Nanobody variants against the bacterial UPF0367 protein ssl1972

The target is the bacterial UPF0367 protein ssl1972, with this sequence: MISIDLTLKYSPMPVSVQRKEKDGAEALYQTIVTAMQGDRPQVLELTCEKQTEKKVAIMSDQISAVIVSEKDGAASAGKVPGFAALGQIVNQG

The starting nanobody, numbered sequentially rather than by an antibody scheme, is: QLQLVESGGGLVQAGGSMRLSCAASRNIEFYEMGWHRQAPGKQRELVAKIHLGTTYYADSVKGRFTISRDNTKNTVYLQMNSLKVEDTAVYYCAAHDYLTGPDYWGQGTQVTVSS

Structure prediction before any mutation:
Amino acid sequence: MISIDLTLKYSPMPVSVQRKEKDGAEALYQTIVTAMQGDRPQVLELTCEKQTEKKVAIMSDQISAVIVSEKDGAASAGKVPGFAALGQIVNQG
Amino acid sequence: QLQLVESGGGLVQAGGSMRLSCAASRNIEFYEMGWHRQAPGKQRELVAKIHLGTTYYADSVKGRFTISRDNTKNTVYLQMNSLKVEDTAVYYCAAHDYLTGPDYWGQGTQVTVSS
């Protein structure tokens, strides 16, 4: 699975959708980048291939960054420290 | 919903030229737009596509066909030059939305190339 993560100018909550194939993920990335360059704000409706019921609508001028990254089962299983792991680290000093 | 309407098909002599048009019911700037064709008894095949200025052509039509679009008119074109009898087919306009996933198809326009 490939993740497309969007950060927003005025919200701390990131947005994420996933694609199964690299070709589709790259095409989606290029589409979003092109929309960010446009003259007028547009509503971008996005869906996720992993969470098929997920629907996202974002104004194109509110996107601050677009990040494409490959996900694996280890990353999904919390191999990279999550919020709970960060809290543990703080407690240990 | 995106609606696509093809026009410009008809009868043409081998070696001739023809331009197909596909009028879309809304802005197509972010869609991948394409032309497919289906000859009698054959599977539908991709002829050409365009996404964000990047084009692709099937080997059988490279150098003869040109896809283009005019976003101000919500229209995609297929310029077909040096036509051959084997180009005879129903030509379909198609659109793919990478944001949401659906495909959209026109009803097709017949192109017949006579020798």

All structures and effects of sequence changes described here are inferred from computational predictions, not measured.

The first step is H51M, in the binder's CDR2 loop, where His51 rests against Ala27 of a target helix and hydrogen-bonds to that helix's Thr31. The variant is predicted to bind far worse. It has no reliable placement on the target, plausibly because methionine cannot stand in for histidine's compact, hydrogen-bonding ring.

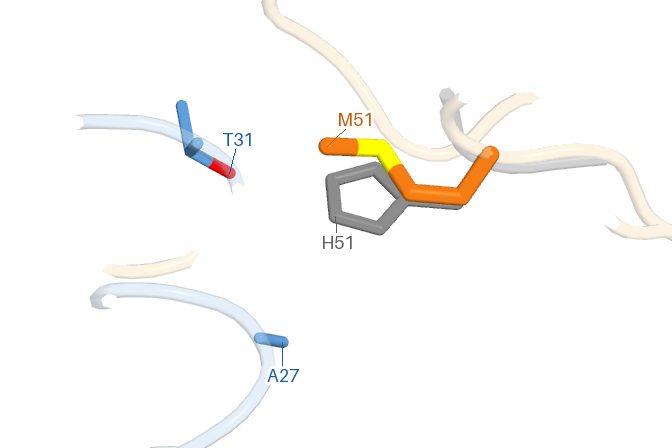
H51M laid onto the earlier pose, with the old side chain gray, the new one orange, and target Ala27 and Thr31 blue. Only one of the repeated predictions is pictured each time, with dashes for its possible hydrogen bonds; the description keeps to bonds found in a majority of the models.

Next door, L52H replaces a leucine that lies against target Gln30, Thr31 and Thr34. Computed binding goes down sharply, and the model finds no convincing complex. These target residues are polar but also offer methyl and methylene groups, which probably suit leucine better than a polar ring.

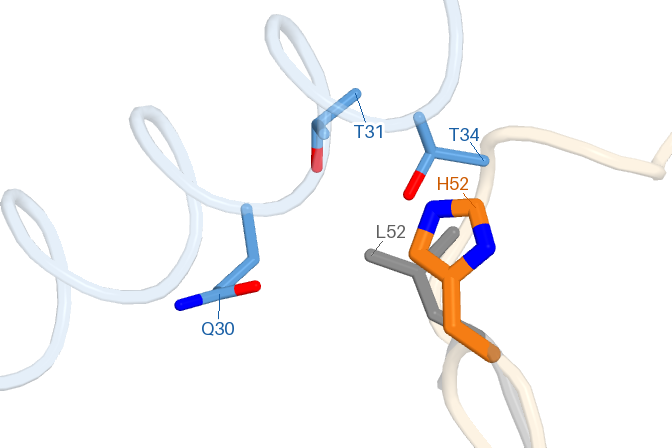
L52H laid onto the earlier pose, with target Gln30, Thr31 and Thr34.

In CDR3, Y98Q changes a tyrosine that touches target Gly24 and Ala27 and makes a backbone hydrogen bond with target Arg19. The replacement is expected to hurt greatly. The binder's position becomes uncertain. Glycine and alanine leave room on a helix face, which a broad ring may cover better than a slender glutamine.

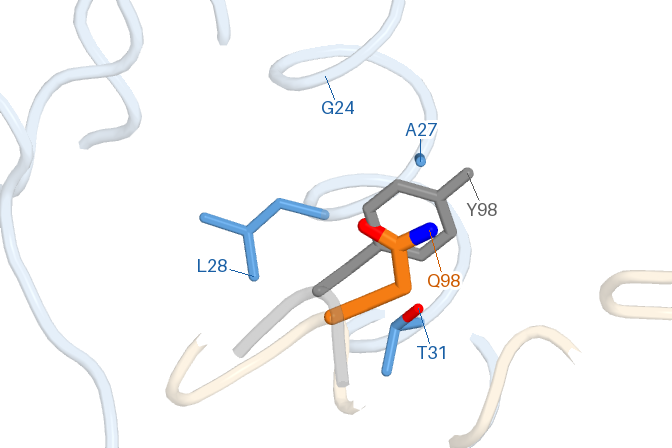
Y98Q with target Gly24, Ala27, Leu28 and Thr31.

G101L adds a side chain at a CDR3 glycine that has no consistent contact with the target. This variant is predicted to bind better and becomes the best design so far. Leu101 reaches target Arg19 and Glu49. Both carry their charges at the ends of hydrocarbon stalks, and leucine likely benefits from lying against those nonpolar parts.

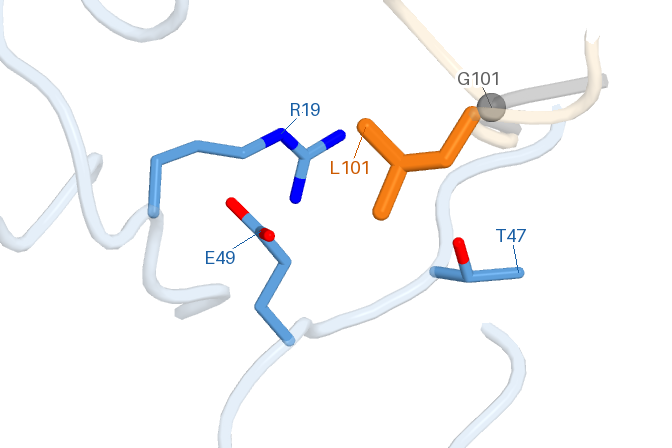
G101L with target Arg19, Thr47 and Glu49.

With Leu101 carried forward, the next replacement is T100H. The binder's Thr100 touches target Glu45 and Thr47, with a backbone hydrogen bond to the latter. The result is a much poorer predicted binder. No dependable complex emerges, perhaps because the ring is too bulky for a position so close to the target's backbone.

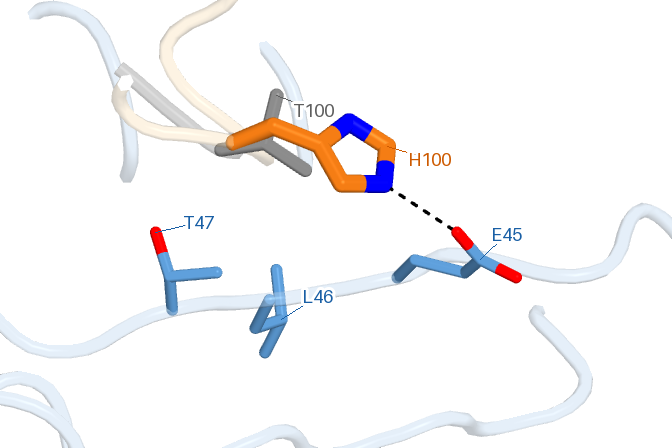
T100H with target Glu45, Leu46 and Thr47.

H51Y returns to the histidine that touches target Ala27 and hydrogen-bonds to target Thr31. It is predicted to be strongly deleterious, and the binder cannot be placed with confidence. Tyrosine is also aromatic and can hydrogen-bond, but its hydroxyl lies farther out, suggesting that size and geometry matter here.

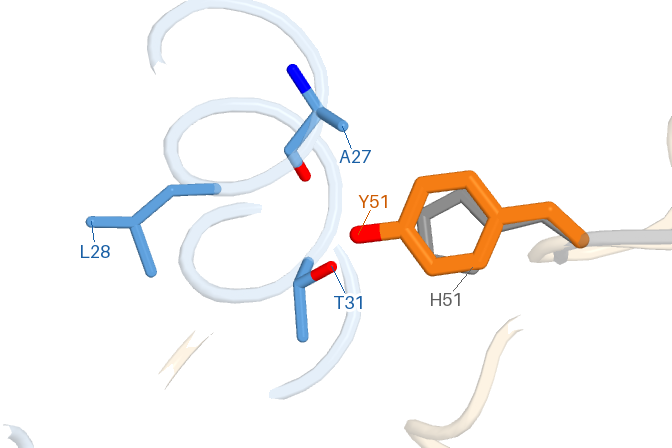
H51Y laid onto the earlier pose, with target Ala27, Leu28 and Thr31.

In CDR1, F30I replaces a phenylalanine that now contacts target Thr31, Ala35 and Gln42. Computed binding falls steeply. Ile30 reaches only target Thr31, and the binder shifts, so that its Leu99 gains target Leu44 while its Tyr98 loses target Gly24. Isoleucine branches right next to the backbone, a shape that may keep it from extending along the helix.

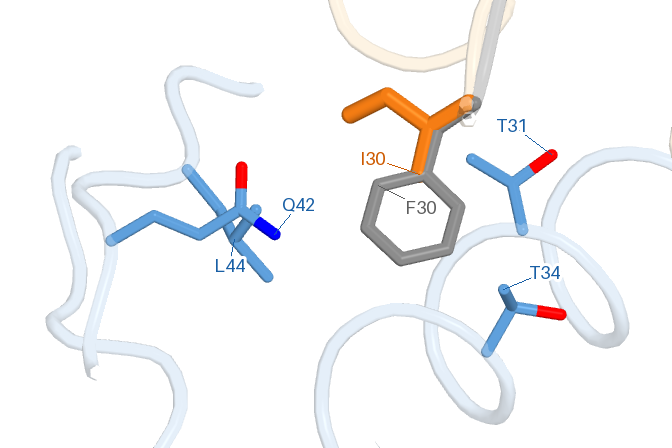
F30I, with the old binder laid onto the new pose beside target Thr31, Thr34, Gln42 and Leu44.

F30H puts a different ring in place of the same phenylalanine, against target Thr31, Ala35 and Gln42. The variant is predicted to bind far worse. In a shifted pose, His30 touches target Thr31, Thr34 and Ala35 and hydrogen-bonds to target Gln42, while binder Leu99 gains target Leu44. These contacts do not explain the decline, though partly burying a polar ring may cost more than the hydrogen bond repays.

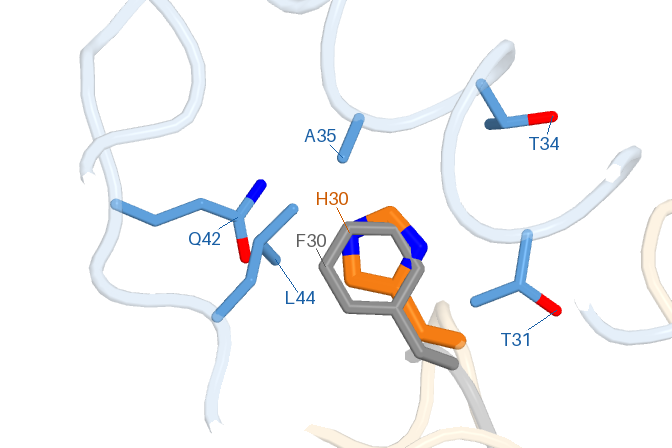
F30H with target Thr31, Thr34, Ala35, Gln42 and Leu44.

The next step is Y98L. In the best design so far, Tyr98 covers target Gly24, Ala27 and Leu28 and has its backbone hydrogen bond with target Arg19. The replacement is expected to hurt badly. Leu98 keeps that bond but, on the helix, touches only Ala27. Hydrophobic character alone seems insufficient without the breadth of the ring.

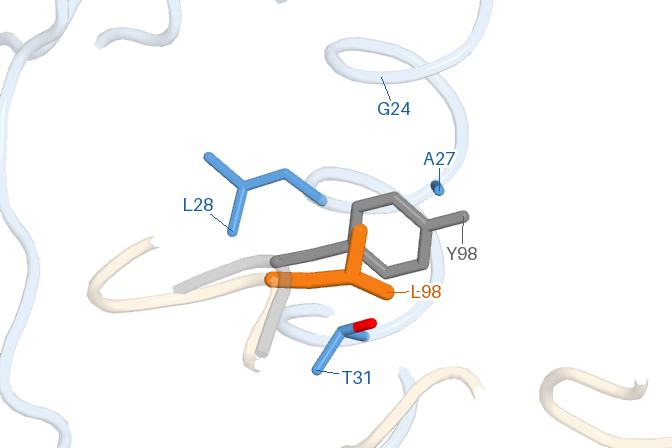
Y98L with target Gly24, Ala27, Leu28 and Thr31.

L101D places an aspartate where leucine lies against target Arg19 and Glu49. Computed binding drops a long way, leaving no trustworthy pose. Aspartate could in principle pair with the arginine, but it offers little nonpolar surface and may be repelled by the glutamate.

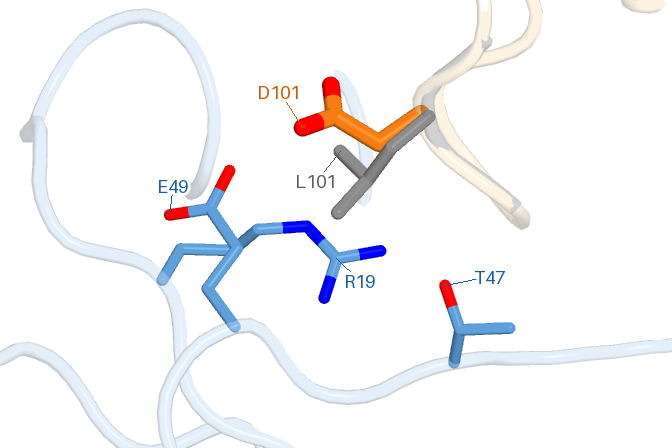
L101D with target Arg19, Thr47 and Glu49.

T100Q lengthens the side chain at the threonine that touches target Glu45 and Thr47. This is a far poorer predicted binder. The pose moves, and Gln100 retains the contact with target Glu45 and the backbone hydrogen bond to target Thr47, but no longer nestles against that threonine. As with histidine, the likely problem is size.

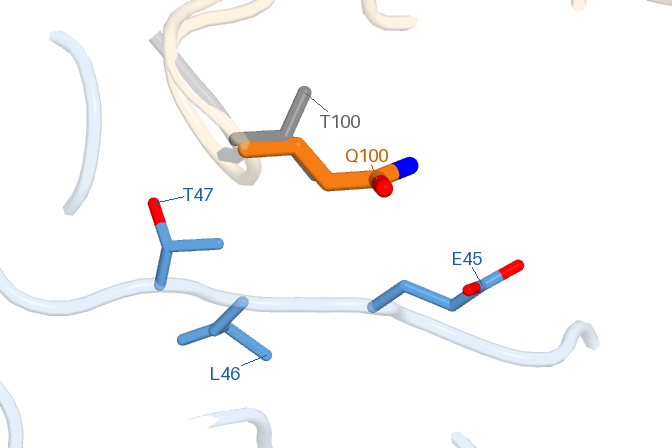
T100Q with target Glu45, Leu46 and Thr47.

F30L exchanges the phenylalanine against target Thr31, Ala35 and Gln42 for leucine. It is predicted to be beneficial, and joins Leu101 in the best design so far. The binder shifts: Leu30 lies along target Thr31, Thr34 and Ala35 without reaching Gln42, and binder Tyr98 leaves target Gly24. Histidine touches the same helix residues, so the gain probably reflects nonpolar chemistry, in a shape that fits better than phenylalanine or isoleucine.

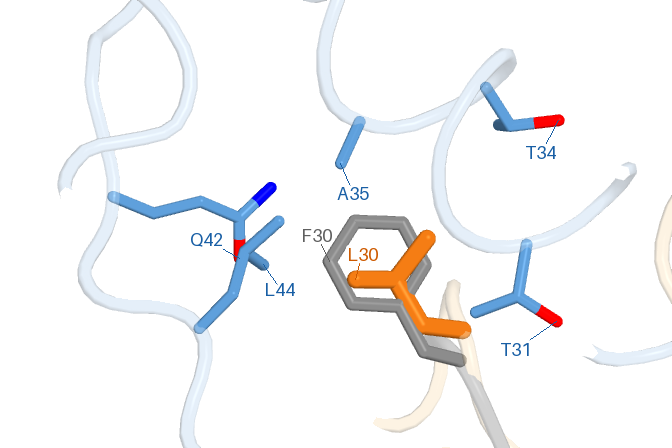
F30L with target Thr31, Thr34, Ala35, Gln42 and Leu44.

L99D alters a CDR3 leucine that sits among Leu28 and Thr31 of the target helix and Leu46 of a target strand. It also makes backbone hydrogen bonds with target Arg19 and Thr47. The variant is predicted to bind much worse, with no credible docked arrangement. Removing a charged group from water to put it among leucines is costly, which likely explains the loss.

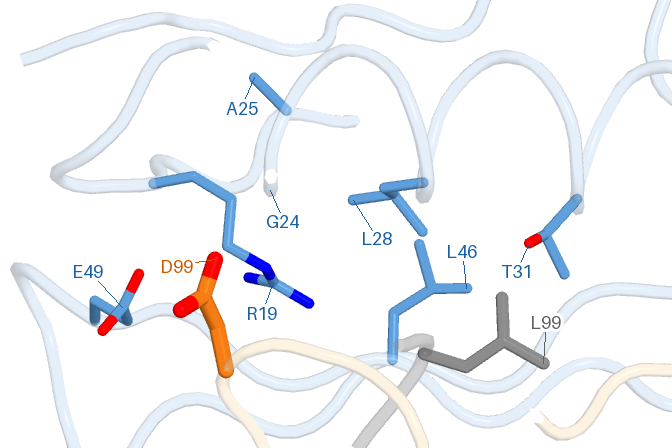
L99D laid onto the earlier pose, with target residues including Arg19, Leu28, Thr31 and Leu46.

P102G replaces a CDR3 proline that makes no lasting contact with the target. Computed binding goes up, so Gly102 is carried forward with Leu30 and Leu101. The glycine has no regular target partner either, while the pose shifts and binder Thr100 stops resting against target Thr47. The contacts do not account for the gain. Possibly a freer backbone lets the loop settle with less strain.

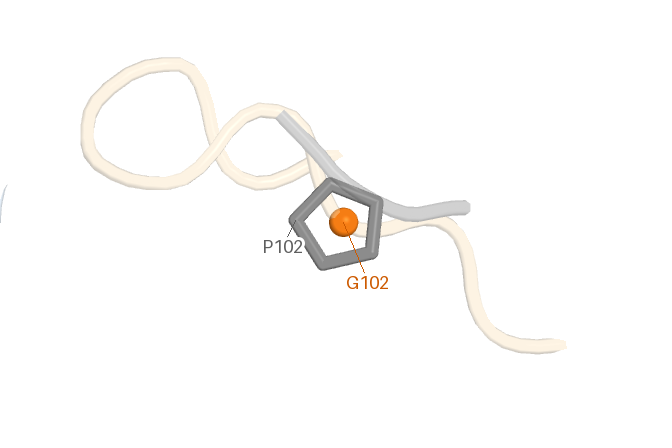
P102G, with no target residue near enough to be drawn.

T100S removes a methyl group from the threonine, which now touches target Glu45 and keeps its backbone hydrogen bond to target Thr47. The change is predicted to be about neutral, and Thr100 stays. Ser100 preserves that bond and meets target Glu45 through a hydrogen bond between the two backbones. The methyl appears dispensable as long as the residue stays small.

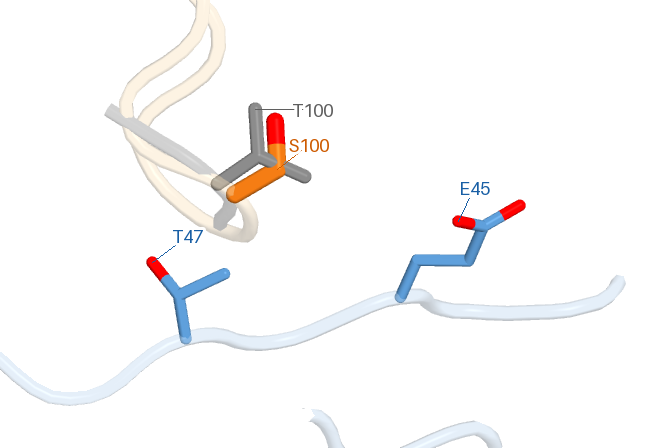
T100S with target Glu45 and Thr47.

Y98Q is now made in the design carrying Leu30, Leu101 and Gly102, where the tyrosine touches target Ala27 and Leu28 and has a backbone hydrogen bond with target Arg19. It is expected to hurt, though less drastically than in the starting design. Gln98 keeps the bond and the Ala27 contact but loses Leu28, and binder Leu99 comes away from target Leu28 and Leu46. The ring may therefore also help seat its neighbor.

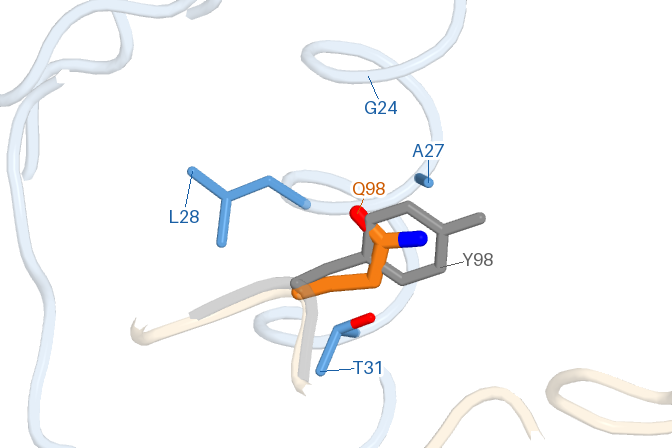
Y98Q in this design, with target Gly24, Ala27, Leu28 and Thr31.

H51A trims away the ring that touches target Ala27 and hydrogen-bonds to target Thr31. The variant is a much poorer predicted binder. Ala51 makes no persistent target contact, and binder Leu99 loses target Leu28. Alanine is presumably too short to reach the helix, and its side chain cannot hydrogen-bond.

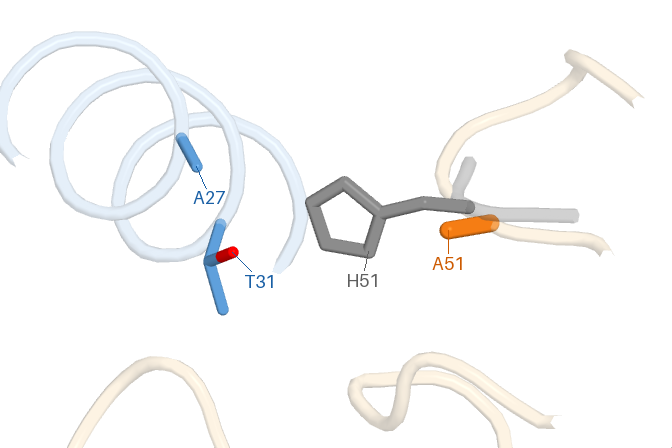
H51A with target Ala27 and Thr31.

H51D puts a carboxylate in place of the same histidine, beside target Ala27 and Thr31. Computed binding goes down by a wide margin. Asp51 does not engage the target in any sustained way. Although it can accept hydrogen bonds, it probably lacks the reach and ring surface of histidine, and its charge favors staying in water.

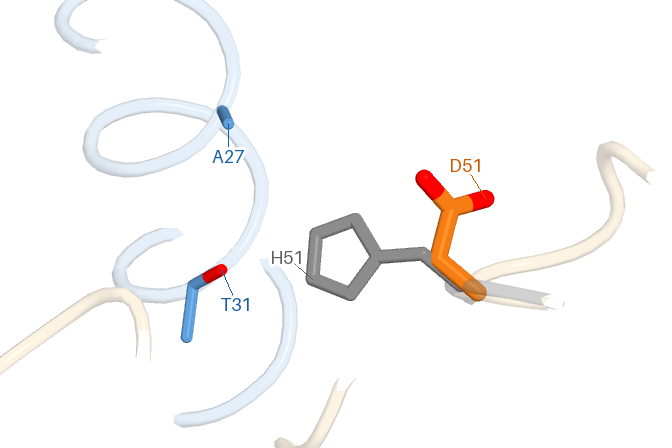
H51D with target Ala27 and Thr31.

The best design overall combines F30L, G101L and P102G. It has a confidently modelled interface and is predicted to bind far better than the start. Its sequence is: QLQLVESGGGLVQAGGSMRLSCAASRNIELYEMGWHRQAPGKQRELVAKIHLGTTYYADSVKGRFTISRDNTKNTVYLQMNSLKVEDTAVYYCAAHDYLTLGDYWGQGTQVTVSS

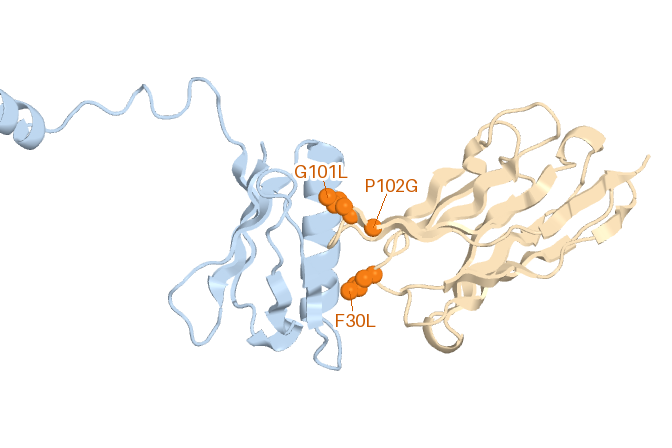
The whole final complex, with the target pale blue, the binder pale orange and the side chains that differ from the start as orange spheres.

The predictions favor a binder that covers the target helix from Ala27 to Ala35 while CDR3 reaches the nearby strands. Along the helix, they favor leucine at binder position 30 over phenylalanine, and especially over isoleucine or histidine. At position 51 they favor histidine, hydrogen-bonded to target Thr31, over methionine, tyrosine, alanine or aspartate. Leucine suits position 52, against target Gln30 and Thr34, and tyrosine's broad ring suits position 98, over target Ala27 and Leu28.

In the rest of CDR3, they favor leucine at position 99, among target Leu28, Thr31, Leu44 and Leu46, with backbone hydrogen bonds to target Arg19 and Thr47. They also favor a small threonine or serine at 100, leucine at 101 against target Arg19 and Glu49, and glycine over proline at 102. The other changes they weigh against are a polar ring at 52, loss of the ring at 98, bulk at 100, and negative charge at 99 or 101.